Q: A methionine sits on a helix in the middle of this site, with hydrophobic neighbours around it. What protein is this, and how does a minibinder fare against it?

The target sequence: MSMSMIHEKLYRSENLSDIDVRGYIEGLVRSIMFSYQKPDQRVDVRFDLDDVKLNIDTIMPLGLIINELVTNAFKYAFPNGDGELLVSLKRRGDNFVLRVADNGVGLPSDFSLDNLRSLGMLLVRNLTGQLDGTLEYTSGSGTEFQIEFSEIRYAERF

The starting binder, 70 residues long: RRRLSSIARFARRLFETVRALFENPDEALEVMARLYQVLEFAYRHSRNRERVEPYLREFGEIIDEFRREQ

The predicted pose of the binder on its target:
Amino acid sequence: MSMSMIHEKLYRSENLSDIDVRGYIEGLVRSIMFSYQKPDQRVDVRFDLDDVKLNIDTIMPLGLIINELVTNAFKYAFPNGDGELLVSLKRRGDNFVLRVADNGVGLPSDFSLDNLRSLGMLLVRNLTGQLDGTLEYTSGSGTEFQIEFSEIRYAERF
Amino acid sequence: RRRLSSIARFARRLFETVRALFENPDEALEVMARLYQVLEFAYRHSRNRERVEPYLREFGEIIDEFRREQ
Repeated sequence: MSMSMIHEKLYRSENLSDIDVRGYIEGLVRSIMFSYQKPDQRVDVRFDLDDVKLNIDTIMPLGLIINELVTNAFKYAFPNGDGELLVSLKRRGDNFVLRVADNGVGLPSDFSLDNLRSLGMLLVRNLTGQLDGTLEYTSGSGTEFQIEFSEIRYAERF
Repeated sequence: RRRLSSIARFARRLFETVRALFENPDEALEVMARLYQVLEFAYRHSRNRERVEPYLREFGEIIDEFRREQ
């Protein structure tokens, strides 16, 4: 086996998309709900998840983004108890779109991606950059964050 | 060796991101612990756990090292 073929096999091995995203996201979000949902809070969690696989290098920043966004929803979106949280991951061509949306009270009026004051949101912005993605949001009668990203892949080197 | 180097480099980059954003070491450790839990959950949902296990080990070592430095 040539050295070029050995390098290619190593790259392919590191780039294997072996984590079942549907099960992972559902499990992760429900674990966060168990940890953060208040006793008087009833938040209906819905999932709209494509059946895709991602590699661990993508799952690490993605999982932490989900953790921060979902935690924020349970902490802040539903001060009077009840609401709905949607977590969605859809394939869009060669990319993926994560949506985390609630029908809660919305973001503070002084919220801006250009002047973040929350350490959690700074982390989300930075992790989105690590995914070579884009972070967008809407706020009104609820909040939706949308992150479009691609799976992290390593180029072969000689 | 290349696979190990990539894992170590990625883990260190993510660690440095957390350190830069969370100057308070207790806050940084909390975020790192959450990252470890995220990775542990990914391990449970991996079809090839052998490929995820080195990440758990590397991040665990980074967290322990950071804790000792405090």

A: It is a histidine kinase from Methanothermobacter, possibly just one domain, and the methionine is its Met60. Every structure and binding outcome here is a prediction, with no laboratory measurement behind it. Each candidate is made from the best design so far and compared with it.

Q: The first carries S46P and R51D, both in a binder loop. Ser46 hydrogen-bonds to target Asp18, while Arg51 bonds to the backbone of target Ser13 and touches Leu16. What happens?

A: Predicted binding is weaker, and no reliable pose emerges. Proline cannot donate a hydrogen bond, and aspartate brings negative charge toward an acidic target loop, so either could be responsible.

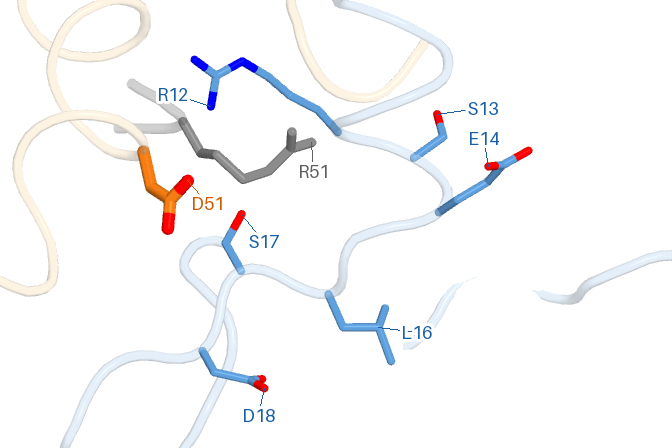
R51D near target Ser13, Glu14, Leu16 and Asp18, with the old side chain gray, the new one orange and target residues blue. Throughout, dashed lines are the polar contacts of just the one model drawn; the description keeps to bonds found in a majority of the models.

Q: What about F10W? Phe10, on the binder's first helix, lies against target Asp57, Met60 and Pro61.

A: It weakens predicted binding and leaves the binder's placement uncertain. The larger indole ring may not fit where the phenyl ring does.

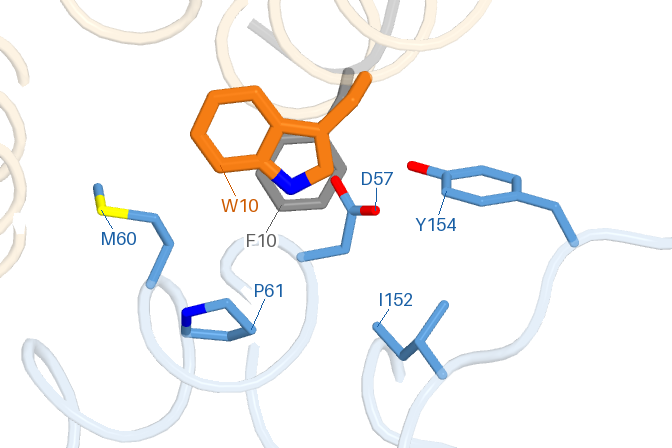
F10W beside target Asp57, Met60 and Pro61.

Q: V38L, F41M and A42W alter the second helix. Val38 touches target Gly63, Phe41 covers target Tyr24, Gly27 and Leu28, and Ala42 meets that same tyrosine. How do they fare?

A: Predicted binding weakens, with no dependable structure to inspect. Enlarging positions 38 and 42 may crowd the interface, though the three effects cannot be separated.

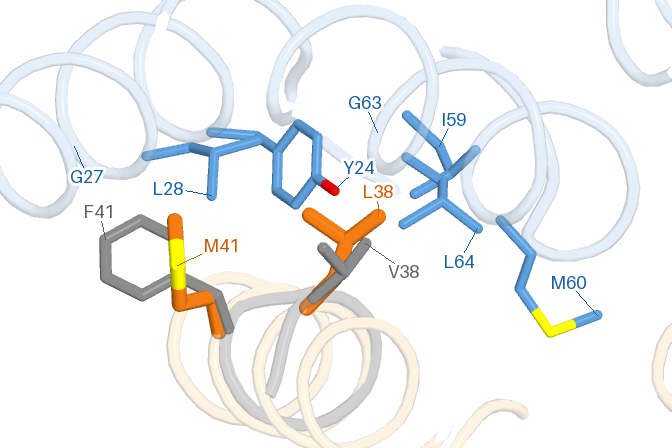
F41M and V38L laid onto the earlier pose, near target Tyr24, Leu28 and Gly63.

Q: And F10Y, L39M and S46D? Phe10 and Leu39 both touch target Met60, Leu39 also meets target Ile56, and Ser46 has its bond to target Asp18.

A: The result is weaker predicted binding and an unresolved pose. Asp46 might repel target Asp18, but no single substitution can be blamed. The starting design still stands.

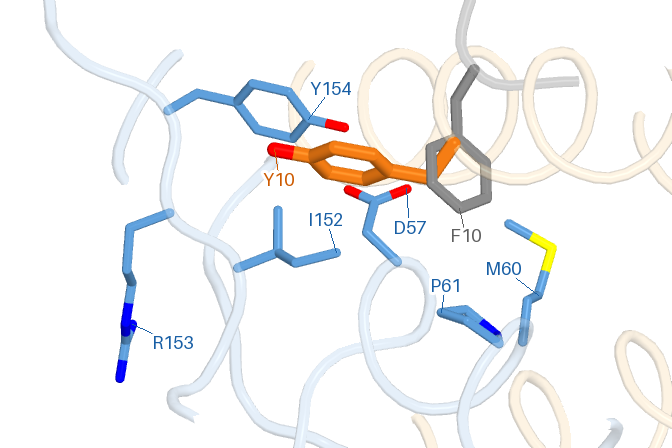
F10Y laid onto the earlier pose, near target Asp57, Met60 and Pro61.

Q: What does V52R do? Val52, on the third helix, rests against target Ile56.

A: Predicted binding is stronger, and this becomes the best design so far. Arg52 itself makes no lasting contact with the target. Instead the binder shifts: its Ser6 bonds to target Asp57, Ile7 reaches target Met60, and Phe10 leaves target Asp57 and gains Leu64. The benefit may come from this new seating, though the contacts do not show why arginine causes it.

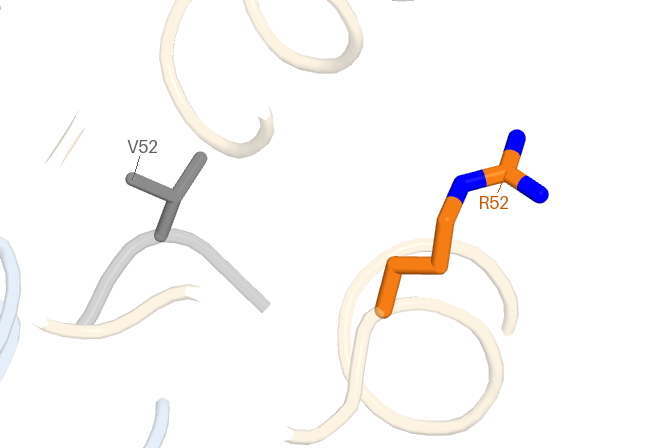
V52R, with the old binder laid onto the new pose and no target residue near enough to draw.

Q: Next come F41I and H45F. Phe41 spans target Tyr24, Gly27, Leu28 and Ser31. His45 lies on target Gly23 and Tyr24, hydrogen-bonding to the backbones of Gly23 and Asp20.

A: The pair strengthens predicted binding and is kept. Ile41 holds on to target Tyr24 and Leu28. Phe45 loses the bond to target Gly23 but retains the packing and the backbone link to Asp20. Binder Gln37 also loses its contacts, so fit may matter more here than polar bonds; a glycine leaves an open surface for a nonpolar ring.

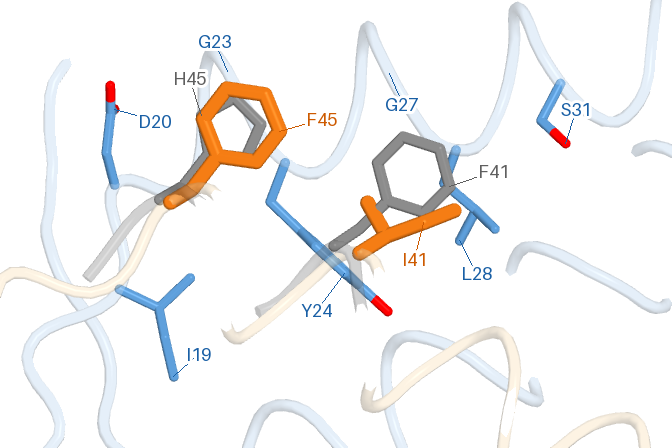
H45F and F41I against target Asp20, Gly23, Tyr24 and Leu28.

Q: How about R2Q with A42I? Arg2, near the binder's start, has no regular target partner, and Ala42 touches target Tyr24.

A: Predicted binding is much weaker. Gln2 stays free, while Ile42 reaches target Ile56, Ile59 and Met60 as well as Tyr24. The pose moves, parting binder Leu35 from target Met60 and binder Leu39 from target Ile56. The bulkier isoleucine probably acts as a wedge.

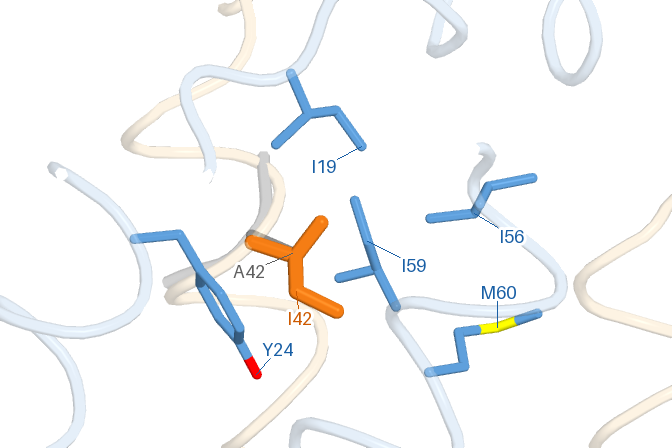
A42I among target Tyr24, Ile56, Ile59 and Met60.

Q: Suppose R2Q comes with F45Q and N48D. Phe45 covers target Gly23 and Tyr24, and Asn48, in the following loop, grazes target Leu16 and Ser17.

A: Predicted binding falls steeply, and no trustworthy arrangement is found. Losing the ring at 45 and adding a negative charge near the acidic target loop are both plausible causes.

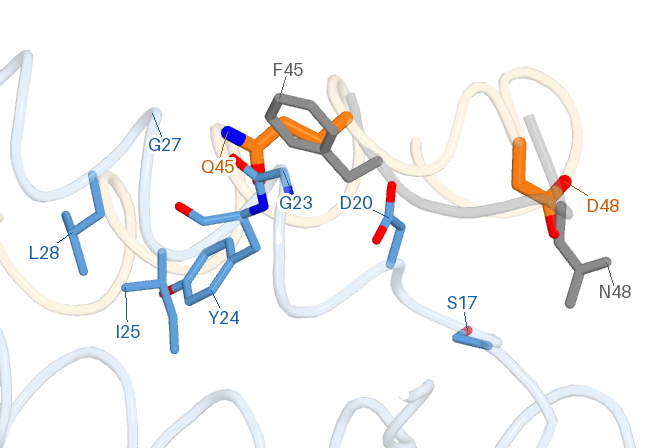
F45Q and N48D laid onto the earlier pose, near target Ser17, Asp20, Gly23 and Tyr24.

Q: What of V38N? Val38 sits against target Gly63 and Leu64.

A: With it, predicted binding is stronger, so it is carried forward. Asn38 hydrogen-bonds to the backbone of target Gly63 and to Asn67, while binder Ile41 gains target Gly27. A small amide seems to pay its way here because it finds polar partners that valine cannot use.

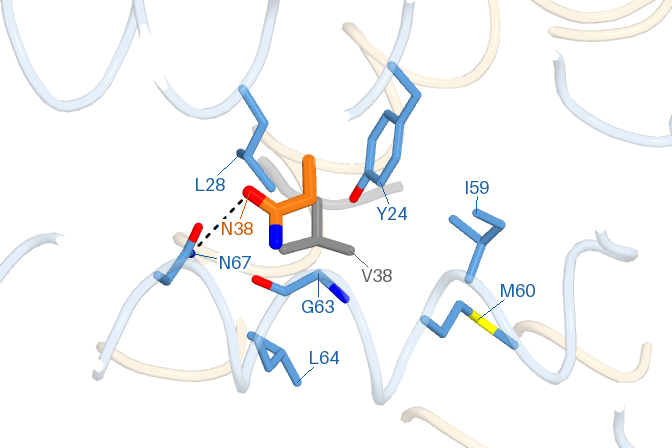
V38N beside target Gly63, Leu64 and Asn67.

Q: Now take F10Y, P25A and G60L. Phe10 contacts target Met60, Pro61, Leu64 and Leu127. Binder Pro25 and Gly60, in the second and third helices, have no consistent target contact.

A: Stronger binding is predicted, and all three stay. Tyr10 remains on target Met60 and hydrogen-bonds to Gln130, a likely use of its hydroxyl. Ala25 and Leu60 stay clear of the target but may steady the binder's helices, so the credit is uncertain. The earlier candidate with F10Y had different companions and predates the shift in pose.

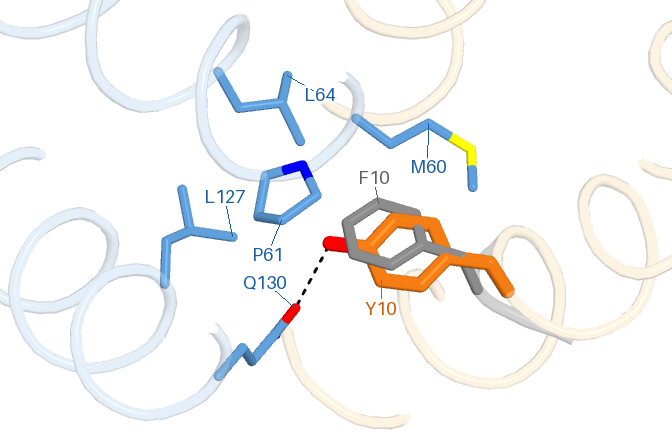
F10Y near target Met60, Pro61, Leu64, Leu127 and Gln130.

Q: And L35A? Leu35, on the second helix, touches target Met60 and Leu64.

A: That makes predicted binding weaker. Ala35 reaches only target Leu64, and binder Tyr10 loses target Gln130, which binder Arg13 and Thr17 pick up. The short side chain likely leaves a hydrophobic gap that these new contacts cannot offset.

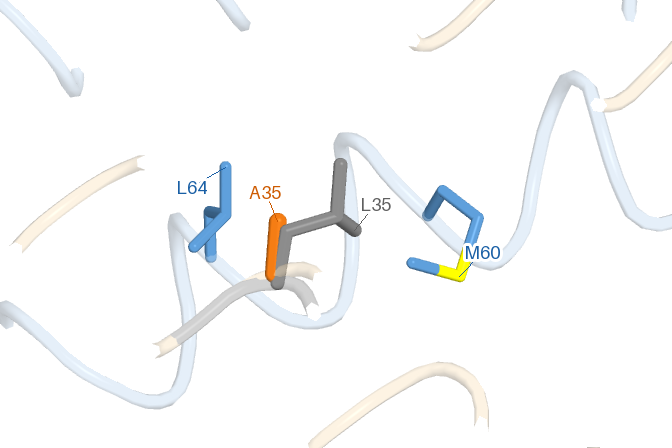
L35A next to target Met60 and Leu64.

Q: What follows from S6A, I7M and Y43A? On the first helix, Ser6 bonds to target Asn15, and Ile7 meets target Ile56 and Met60. On the second, Tyr43 leans on target Leu16.

A: Predicted binding grows stronger, giving a new best design so far. Ala6 touches target Tyr11 and bonds to Asn15 through its backbone. Met7 adds target Leu16 to its partners as Ala43 largely withdraws from it. Binder Arg3 also forms a salt bridge with target Glu14, and Ser46 bonds to the backbone of target Ser17. Together the substitutions may let this loop nestle closer.

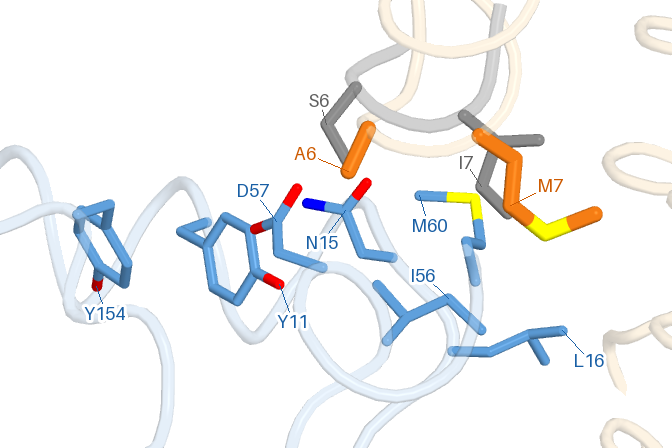
S6A and I7M near target Tyr11, Asn15, Leu16, Ile56 and Met60.

Q: Consider Y10F, S46T and N48S. Tyr10 bonds to target Gln130. Ser46 and Asn48 both touch target Leu16 and bond to the backbone of Ser17, with Asn48 also holding that of Asn15.

A: Predicted binding is far weaker. Phe10 finds target Leu64 and Leu127 but loses Gln130, and Thr46 and Ser48 only skim the target loop. Losing hydrogen bonds in both regions is the likely cost.

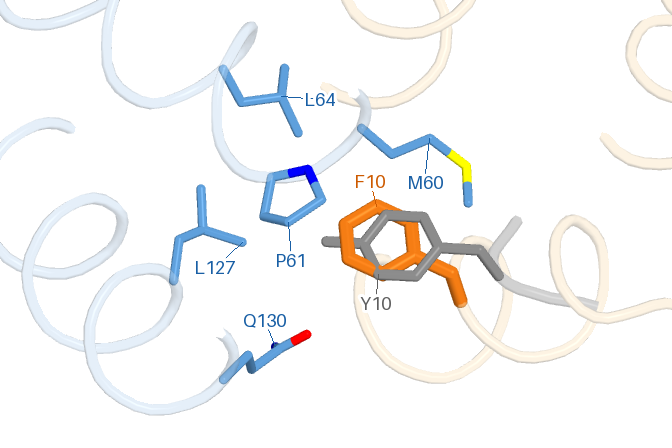
Y10F near target Met60, Leu64, Leu127 and Gln130.

Q: How do T17V and N38D turn out? Thr17, on the first helix, just brushes target Asn126, and Asn38 bonds to target Gly63 and Asn67.

A: They weaken predicted binding sharply, leaving no credible pose. Aspartate is the likelier cause, since it puts a charge in the interface and cannot donate a hydrogen bond to a backbone carbonyl, but Val17 may contribute.

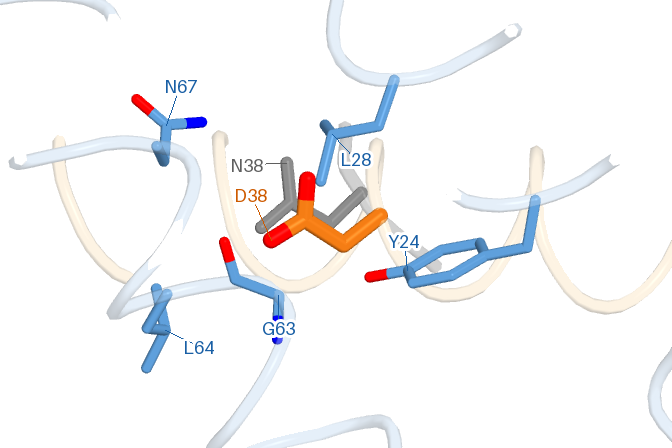
N38D beside target Gly63, Leu64 and Asn67.

Q: What about E27F and A43Q, both on the second helix? Glu27 rests on target Leu119, and Ala43 hardly reaches target Leu16.

A: Much weaker binding is predicted. Phe27 adds target Leu123 and Gln43 meets target Leu16, but binder Ala6, Met7 and Leu14 lose hold of target Asn15, Ile56 and Leu64, respectively. The added bulk may unseat the first helix.

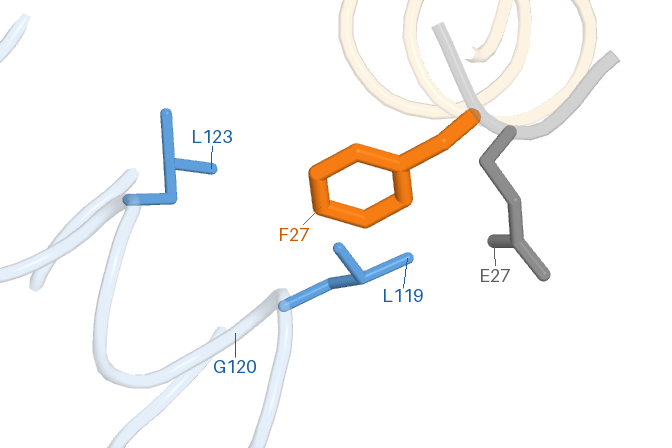
E27F near target Leu119, Gly120 and Leu123.

Q: And R3H with F45Y? Arg3 has its salt bridge to target Glu14, and Phe45 lies over target Asp20, Gly23 and Tyr24.

A: Predicted binding is essentially unchanged, and neither is adopted. Tyr45 keeps the same contacts, suggesting that either ring serves. His3 loses the salt bridge, which may be dispensable or offset by a new one between binder Arg34 and target Glu68.

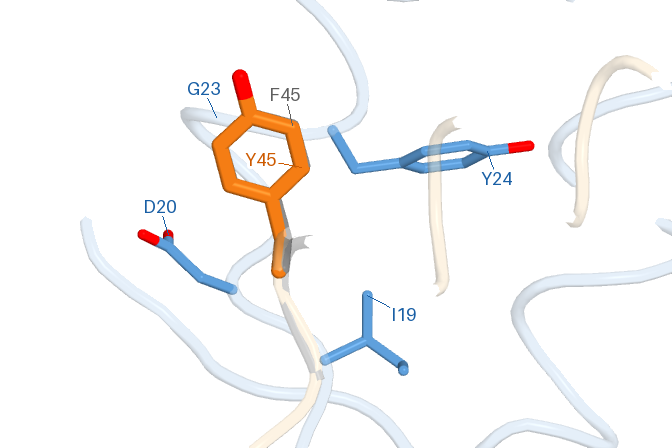
F45Y against target Asp20, Gly23 and Tyr24.

Q: What do A6R, V31I and S46V do? Ala6 contacts target Tyr11 and Asn15, Val31 on the second helix touches target Leu64 and Leu123, and Ser46 holds target Leu16 and Ser17.

A: Predicted binding drops a long way. Arg6 takes over target Glu14 from binder Arg3, Ile31 keeps the same partners, and Val46 trades its contacts for target Ile19. Binder Met7 also loses target Leu16. The new salt bridges that appear apparently cannot make up for a disturbed fit along this loop.

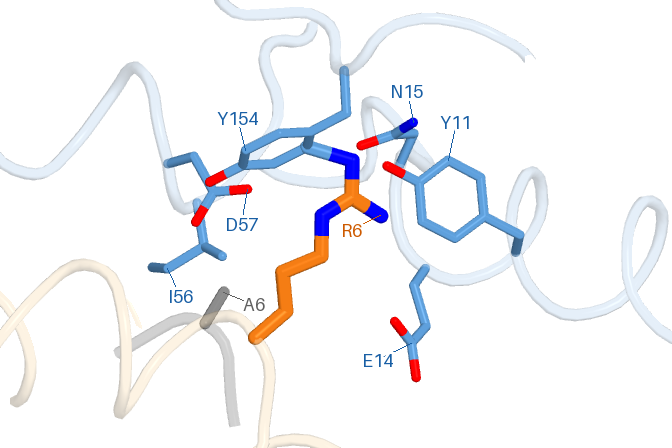
A6R near target Tyr11, Glu14, Asn15 and Tyr154.

Q: Which design is best overall?

A: The one completed by S6A, I7M and Y43A, which also carries V52R, F41I, H45F, V38N, F10Y, P25A and G60L. Its predicted binding is far stronger than the starting design's, and its interface is modelled with confidence.

Its sequence: RRRLSAMARYARRLFETVRALFENADEALEVMARLYQNLEIAARFSRNRERREPYLREFLEIIDEFRREQ

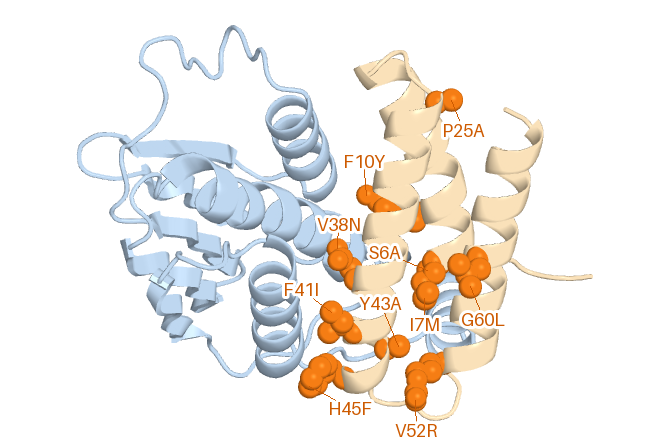
The final complex, with the target pale blue, the binder pale orange and side chains that differ from the start as orange spheres.

Q: So what does this target want from a binder?

A: The predictions favor hydrophobic cover around target Met60, Ile56 and Leu64, supplied by binder Met7, Tyr10, Leu14, Val31, Leu35 and Leu39. Binder Leu21 and Phe22 extend it toward target Leu119, Leu122 and Leu123. Against target Tyr24, they favor isoleucine at binder position 41, a small residue at 42 and phenylalanine or tyrosine at 45.

Neutral hydrogen-bonding groups suit specific spots: binder Asn38 at target Gly63 and Asn67, Tyr10 at target Gln130, and Ser46 and Asn48 along the target loop from Asn15 to Ser17. Arginine at binder position 52 appears to help indirectly.

The predictions argue against tryptophan at binder position 10 and alanine at 35. Less certainly, because these substitutions come in groups, they disfavor added bulk at 6, 27, 42 and 43, replacing Ser46, and aspartate at 38, 48 or 51. Extra contacts tend not to improve predicted binding when they displace existing ones.